The target was a cyclophilin TM1367-like domain-containing protein from a Thermoprotei archaeon, possibly represented by a single domain. Its site consisted mainly of β-strands and adjoining loops, including the C-terminal stretch, with a small helical contribution.

Target sequence: MVESFISIAFYHKDEEIARGYLRRSIAPLTITKIIDNMPIQGRIFFLGNIAYVILDKTFPPENSVRELKEGDIFYWPLGKGFGIALKTHIFRYKVNLLGKITEGLERIAQLKKGSLITIVKTERLSENS

Starting nanobody (VHH) sequence: QVQLQESGGGLVQAGGSLRLSCAASGSSIIKYDAGWYRQAPGKQRELVAAITSFGSTTYANSVKGRFTISRDNAANTVYLQMNSLKPEDTAVYYCNVQRTIRTGLTDSYWGQGTQVTVSS

Backbone model:
Amino acid sequence: MVESFISIAFYHKDEEIARGYLRRSIAPLTITKIIDNMPIQGRIFFLGNIAYVILDKTFPPENSVRELKEGDIFYWPLGKGFGIALKTHIFRYKVNLLGKITEGLERIAQLKKGSLITIVKTERLSENS
Amino acid sequence: QVQLQESGGGLVQAGGSLRLSCAASGSSIIKYDAGWYRQAPGKQRELVAAITSFGSTTYANSVKGRFTISRDNAANTVYLQMNSLKPEDTAVYYCNVQRTIRTGLTDSYWGQGTQVTVSS
């Protein structure tokens, strides 16, 4: 079995503002399709304790949860969103947990609504050197 | 373009300390992740310590508690403080800086290395 943590980075105005990982084992179908569409570019929106970018594709439930912890990365079916929990958040309907923000969560939280961001797959020193 | 120059290596007795420096020129490394790697004869190059552009640090298990990576962005320099040195720390130590740009491509540069030799 291949476990893969896929490193990702978030950019605003060509500046890396955050980074994290997707854990393929928890949502392999959703994550594979999301990675296949990277770089993802979109405007960020905020709703309560979550930030998200709308995707042009939808994905079915996969290892879904209702409670997200601070920094969790998820796919939100009802919002068609690739999202980040800024604080603990409980959804009425389940969402697909994908991964975690490791750096820069506060910079994401400080973005203005509608800021254009780009999300890319990356390689990191400790994982792929 | 970034050019890296390591310094501070040398011969030291076991239990001693050394401080390695990696001075960058050409461009600022403030947006780069930085790392120290080492390679002993006949072995593969291994990560020793890394510091991200966000300031987070990672250490190889063999050096935790003994080595400290740091950066001084104003001086465009990365450091490795090496305490309680052991003969198995003997290696050529290399500095690396890298970042992913918005396209997903990786921009990476290496220094030429500095020899550290720890005698019994």
């Amino acid at each position: 079995m291949v476990e893969s943590f896929i490193s990702i980075a978030f950019y605003h105005k060509d500046e890396e503002i955050a980074r994290g990982y997707l854990r393929r084992s928890i949502a392999p179908l959703t994550i594979t399709k999301i990675i296949d569409n990277m770089p993802i570019q979109g405007r960020i929106f905020f709703l309560g304790n979550i930030a998200y970018v709308i995707l042009d594709k939808t994905f079915p439930p996969e290892n879904s949860v209702r409670e997200l912890k601070e920094g969790d990365i998820f796919y939100w079916p009802l919002g068609k969103g690739f999202g980040i929990a800024l604080k603990t958040h409980i959804f009425r309907y389940k969402v697909n947990l994908l991964g975690k923000i490791t750096e820069g969560l506060e910079r994401i939280a400080q973005l203005k609504k509608g800021s254009l961001i780009t999300i890319v797959k990356t390689e990191r020193l400790s994982e792929n050197s | 373009q970034v050019q890296l120059q390591e310094s501070g290596g040398g011969l030291v007795q076991a239990g001693g300390s050394l401080r390695l420096s990696c001075a960058a020129s050409g461009s600022s490394i403030i947006k780069y992740d930085a790392g120290w790697y080492r390679q002993a004869p006949g072995k593969q190059r291994e990560l020793v310590a890394a510091i991200t552009s966000f300031g987070s640090t990672t250490y190889a298990n063999s050096v935790k508690g003994r080595f400290t990576i740091s950066r001084d962005n104003a001086a465009n320099t990365v450091y490795l403080q090496m305490n309680s040195l052991k003969p198995e720390d003997t290696a050529v130590y290399y500095c690396n800086v890298q970042r992913t740009i918005r396209t997903g491509l990786t921009d990476s540069y290496w220094g030429q290395g500095t020899q550290v030799t720890v005698s019994s």

No experimental data underlie the structures or binding outcomes described here; all are predictions. Residues are numbered sequentially along each chain, without an antibody scheme. Each mutant was made from and compared with the template, meaning the best design at that point, and all replacements were in the binder.

In the starting complex, K31 and D33 of CDR1 formed salt bridges with target E15 and R19, respectively. In CDR2, T52 and S56 hydrogen-bonded to target E103, and F54 lay along the target strand E16–R19. CDR3 met target Y11, D14, T118, T122 and L125, while framework residues Y37 and L47 rested against the target's C-terminal stretch.

The first mutant, Q98N, left predicted binding essentially unchanged and was not adopted. In CDR3, Q98 had leaned on target L125, whereas the shorter asparagine found no lasting partner. Binder D33 also lost touch with L125, suggesting that these particular contacts contributed little.

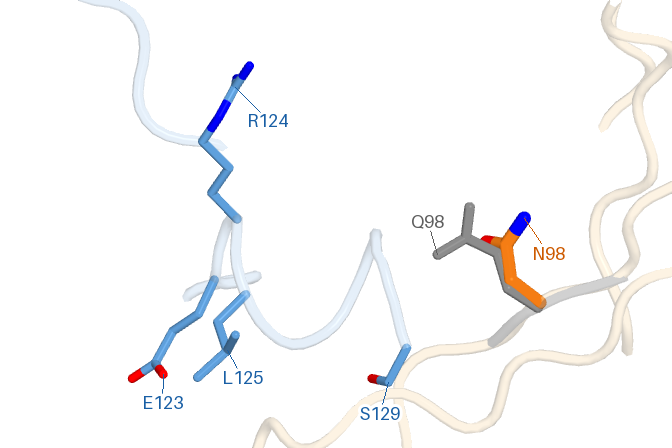
Binder Q98N beside target E123, R124, L125 and S129, with the old side chain in gray, the new one in orange and target residues in blue. These views use one predicted model apiece and draw its polar contacts as dashes; the text goes by what most predictions agree on, which may be fewer bonds.

F54E was predicted to impair binding severely. The CDR2 phenylalanine had covered target E16, I17, A18, R19, E103 and R107, and with glutamate the binder could not be placed reliably. The replacement probably both removed a broad packing surface and brought a negative charge close to the target's E16 and E103.

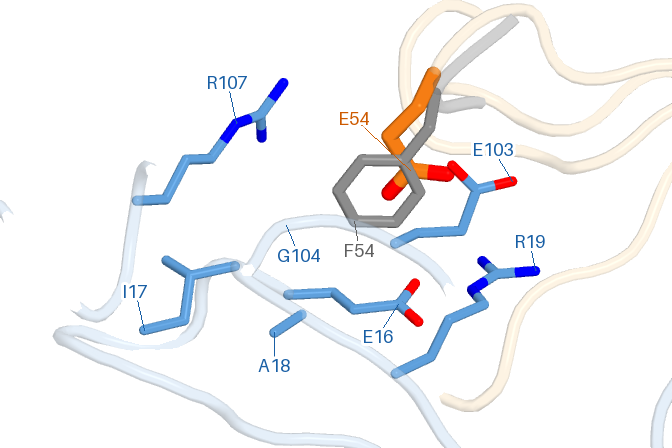
F54E overlaid on the template's pose, with target E16–R19, E103 and R107.

With F54L, the modelled interaction became weaker. No dependable binding geometry emerged here either. Leucine kept the position hydrophobic and cost less than glutamate, but its smaller, branched side chain presumably could not span the target strand as the flat ring had.

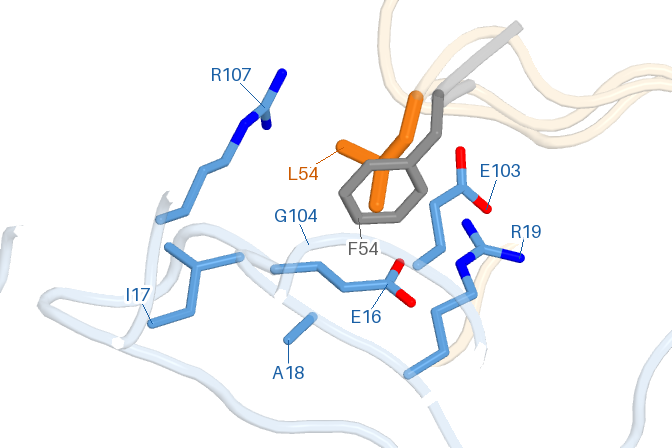
F54L shown against target E16–R19, E103 and R107.

G104D produced a large predicted loss. This CDR3 glycine had only grazed target V120 and K121, and the mutant's position on the target was uncertain. Such light contact did not explain the effect, although the loop may have needed glycine's backbone freedom or lacked room for a charged side chain.

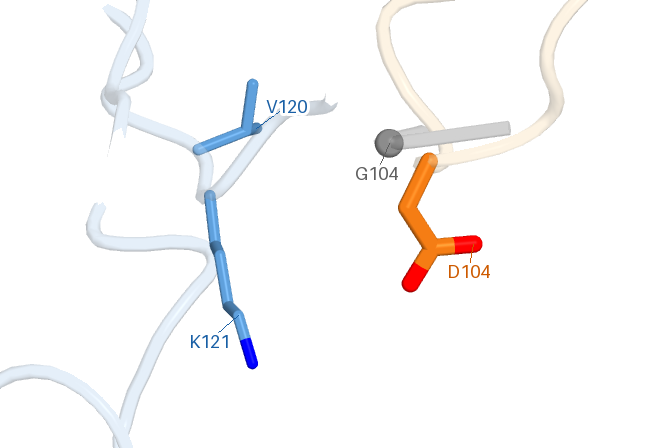
Binder G104D near target V120 and K121.

The mutant F54R/T100S was far less likely to bind, by the model. It exchanged the CDR2 ring for a flexible cation and trimmed CDR3 T100, which had contacted target T122 and bonded through its backbone to target Y11. No convincing complex was obtained. The earlier replacements of F54 made loss of the ring a plausible cause, but the two effects were not separated.

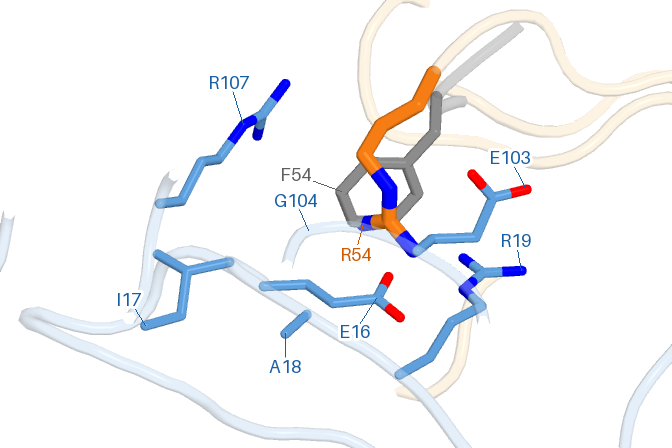
F54R overlaid on the template's pose, among target E16–R19, E103 and R107.

Q98K was predicted to improve binding and became the template. Lysine retained the glutamine's contact with target L125 and also reached target E123, packing against it and forming a salt bridge. Elsewhere, binder S53 gained a hydrogen bond to target R19. Length and positive charge together seemed to offer what neither glutamine nor asparagine could beside this acidic residue.

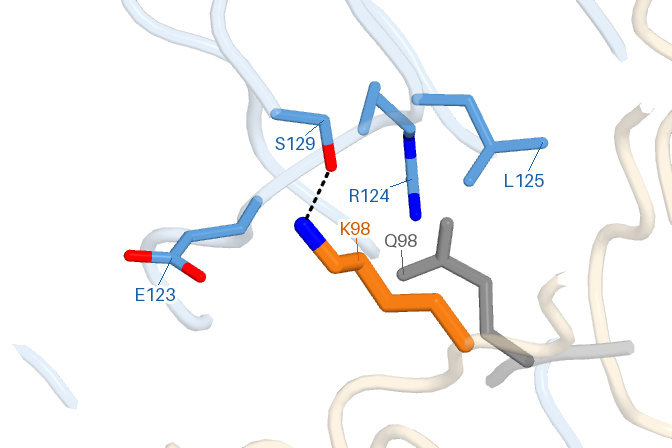
Q98K alongside target E123, R124, L125 and S129.

S53D weakened the modelled interaction greatly. The CDR2 serine had hydrogen-bonded to target R19, and although aspartate might have paired with that arginine, the mutant had no well-defined placement. Target E16 was also nearby, and R19 already had an acidic partner in binder D33, so further negative charge may have been mostly repelled.

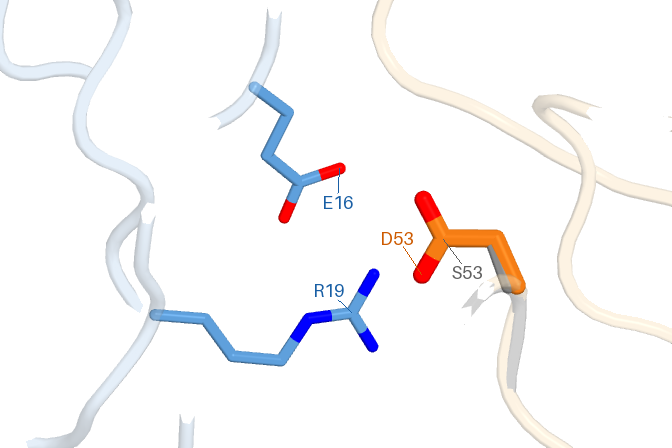
S53D superimposed on the template's pose, with target E16 and R19.

For T103L, the outcome was a predicted loss. Threonine and leucine alike only skimmed target P39 and V120 from this CDR3 position, so the added hydrophobic bulk bought no firm packing. Binder K98 meanwhile stopped packing against target E123, which suggested an indirect effect through the shape of the loop.

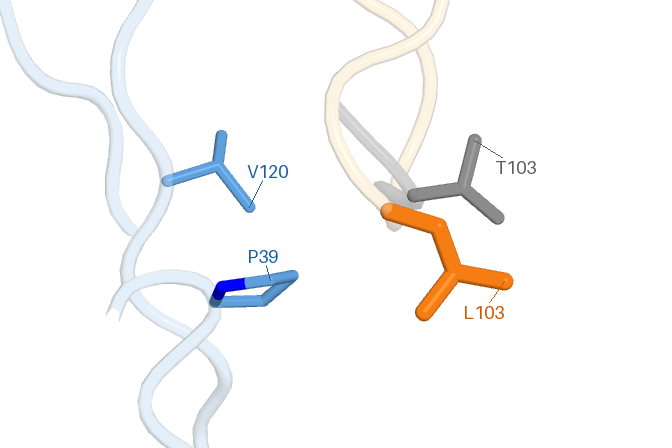
Binder T103L near target P39 and V120.

I30R strengthened the modelled interaction and joined Q98K in the template. The CDR1 isoleucine had made no persistent contact, whereas arginine formed a salt bridge with target E15. Binder K31 also recovered its own bridge to E15, although binder S53 lost its hydrogen bond to target R19. A long, basic side chain apparently suited this acidic part of the site.

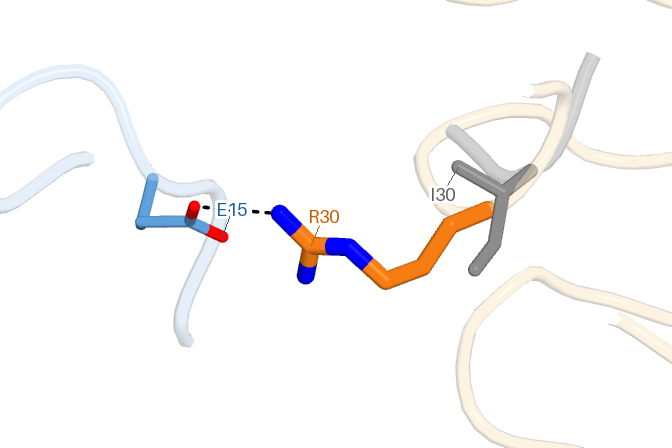
I30R shown with target E15.

A50F made binding much less likely, by the model. The small CDR2 alanine had sat against target L125, and no reliable arrangement was found with phenylalanine. Because a methyl group already reached the leucine, an aromatic ring probably overfilled the space, however compatible its chemistry.

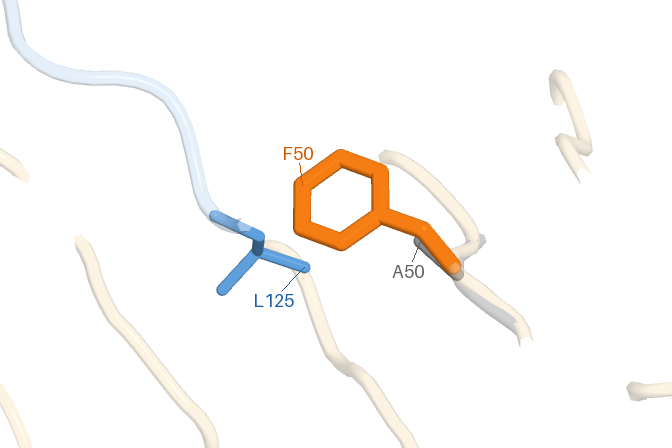
A50F overlaid on the template's pose, next to target L125.

S53V/R102P gave a predicted gain, and both replacements entered the template. In CDR2, valine only brushed target E16 and R19, as serine had. In CDR3, proline kept the packing against target Y11 but gave up the arginine's contact with target T118 and salt bridge with target D14. Binder K31 now bridged to D14 and binder Y37 regained target S129, while binder D33 came near the like-charged target E16. Proline may have stiffened the loop favorably, but neither replacement was tested alone.

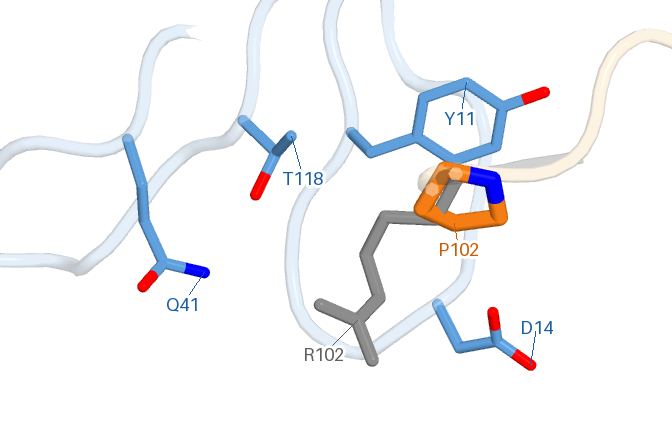
R102P with target Y11, D14, Q41 and T118.

T100P was predicted to impair binding sharply. Proline preserved this CDR3 position's backbone hydrogen bond to target Y11 and its contact with target T122, but lost the threonine's packing against target V120 and hydrogen bond to the backbone of target E123. Binder K31 lost its bond to the target D14 backbone and binder D33 left target L125, though binder F54 gained contact with target G104. The missing hydroxyl, perhaps with backbone strain, was a likely cause.

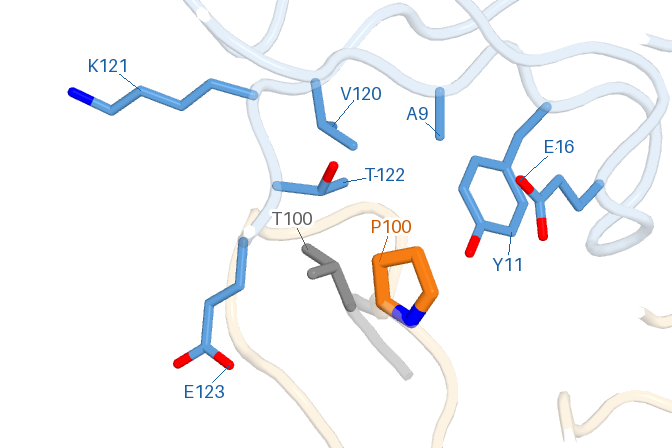
T100P among target Y11, V120, K121, T122 and E123.

With K98Q/T100P, the modelled interaction became much weaker. Glutamine at binder position 98 still touched target L125 but no longer E123. P100 again lost the threonine's contacts with target V120 and E123, while packing against Y11, T122 and R124. Binder D33 traded target L125 for a salt bridge with target R124, and binder Y37 left target S129. Since T100P alone had been very costly, the reversion's share was unclear.

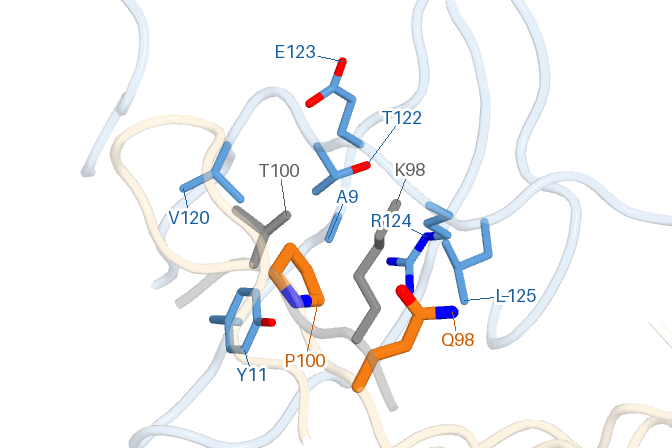
K98Q/T100P with target Y11, V120 and T122–L125.

A large predicted loss followed T57A/T100P. Neither threonine nor alanine at CDR2 position 57 engaged the target consistently. P100 held on to target Y11 and T122 but once more lacked the contact with V120 and the bond to the E123 backbone. The proline probably accounted for the result, and T57A did not rescue it.

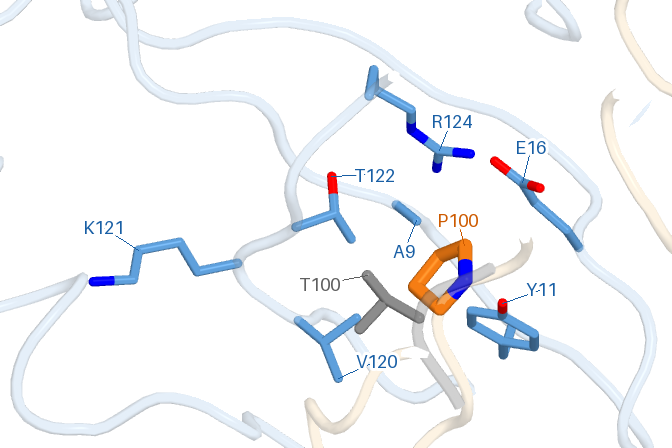
T100P beside target Y11, V120, T122 and R124.

By the model, F54R/P102Y was far less likely to bind. It removed both the CDR2 ring lying along target E16–R19 and the CDR3 proline resting on target Y11, and the resulting complex was too uncertain to interpret. The outcome agreed with the other replacements of F54, leaving the effect of the tyrosine unknown.

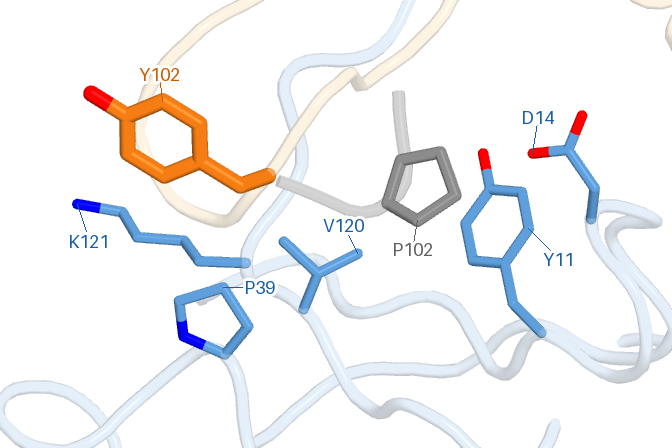
P102Y superimposed on the template's pose, with target Y11, D14, P39, V120 and K121.

F54Y was predicted to impair binding. Tyrosine kept most of the ring's packing and added hydrogen bonds to target E16 and the backbone of target A18, but lost contact with target R107. Binder K31 also lost its hydrogen bond and salt bridge to target D14, although binder D33 moved away from target E16. Accommodating the hydroxyl may have shifted the binder or cost more in desolvation than the new bonds returned.

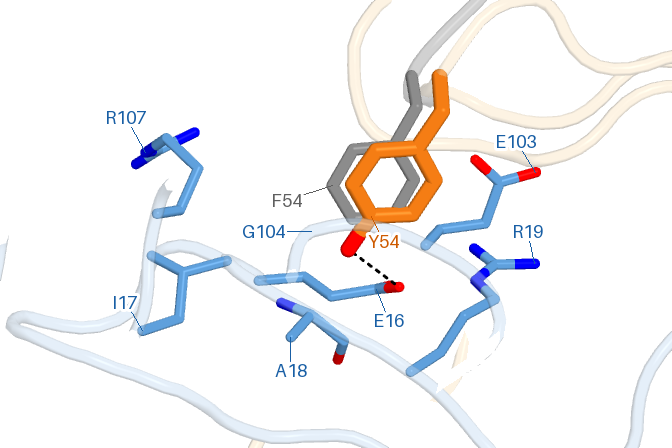
F54Y against target E16–R19, E103 and R107.

T52M weakened the modelled interaction. The CDR2 threonine had packed against target R19 and hydrogen-bonded to target E103, whereas methionine, longer and without a hydroxyl, made only glancing contact with R19. Binder K31 lost its salt bridge with target D14, and separation of binder D33 from target E16 evidently did not compensate. A short, polar side chain appeared to fit better here.

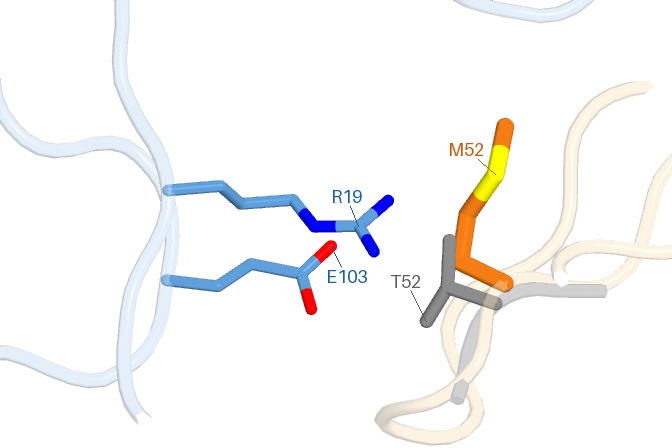
T52M with target R19 and E103.

The best design overall carried I30R/S53V/Q98K/R102P. It was predicted to bind far better than the starting nanobody, and its interface was modelled with confidence.

Final sequence: QVQLQESGGGLVQAGGSLRLSCAASGSSIRKYDAGWYRQAPGKQRELVAAITVFGSTTYANSVKGRFTISRDNAANTVYLQMNSLKPEDTAVYYCNVKRTIPTGLTDSYWGQGTQVTVSS

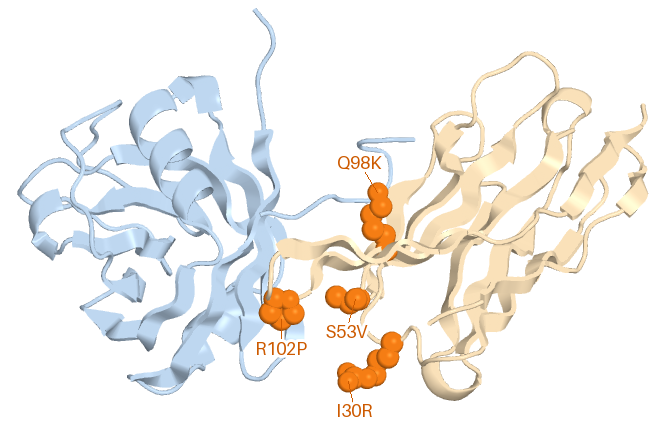
The whole final complex, with the target in pale blue, the binder in pale orange and the side chains of I30R/S53V/Q98K/R102P as orange spheres.

Taken together, the predictions favored an interface built on binder F54 and T100. Position 54 called for a plain aromatic ring across target E16–R19, E103 and R107, with even tyrosine falling short. Threonine at position 100 both packed against the target and bonded to its E123 backbone. Around these, the model preferred a short hydrogen-bonding residue at binder position 52, facing target E103, and long, basic side chains near other acidic residues: binder R30 and K31 by target E15 and D14, and binder K98 by target E123 and L125, although K98 retained only packing contacts in the final complex. Binder V53 and P102 were supported only as a pair.

The predictions argued against acidic residues at binder positions 53, 54 and 104, larger hydrophobic side chains at 50, 52 and 103, and proline at 100. They favored keeping A50 and G104 of the binder small, preserving the existing ring packing and threonine hydrogen bonds, and adding positive charge selectively, where it could reach a target carboxylate without displacing them.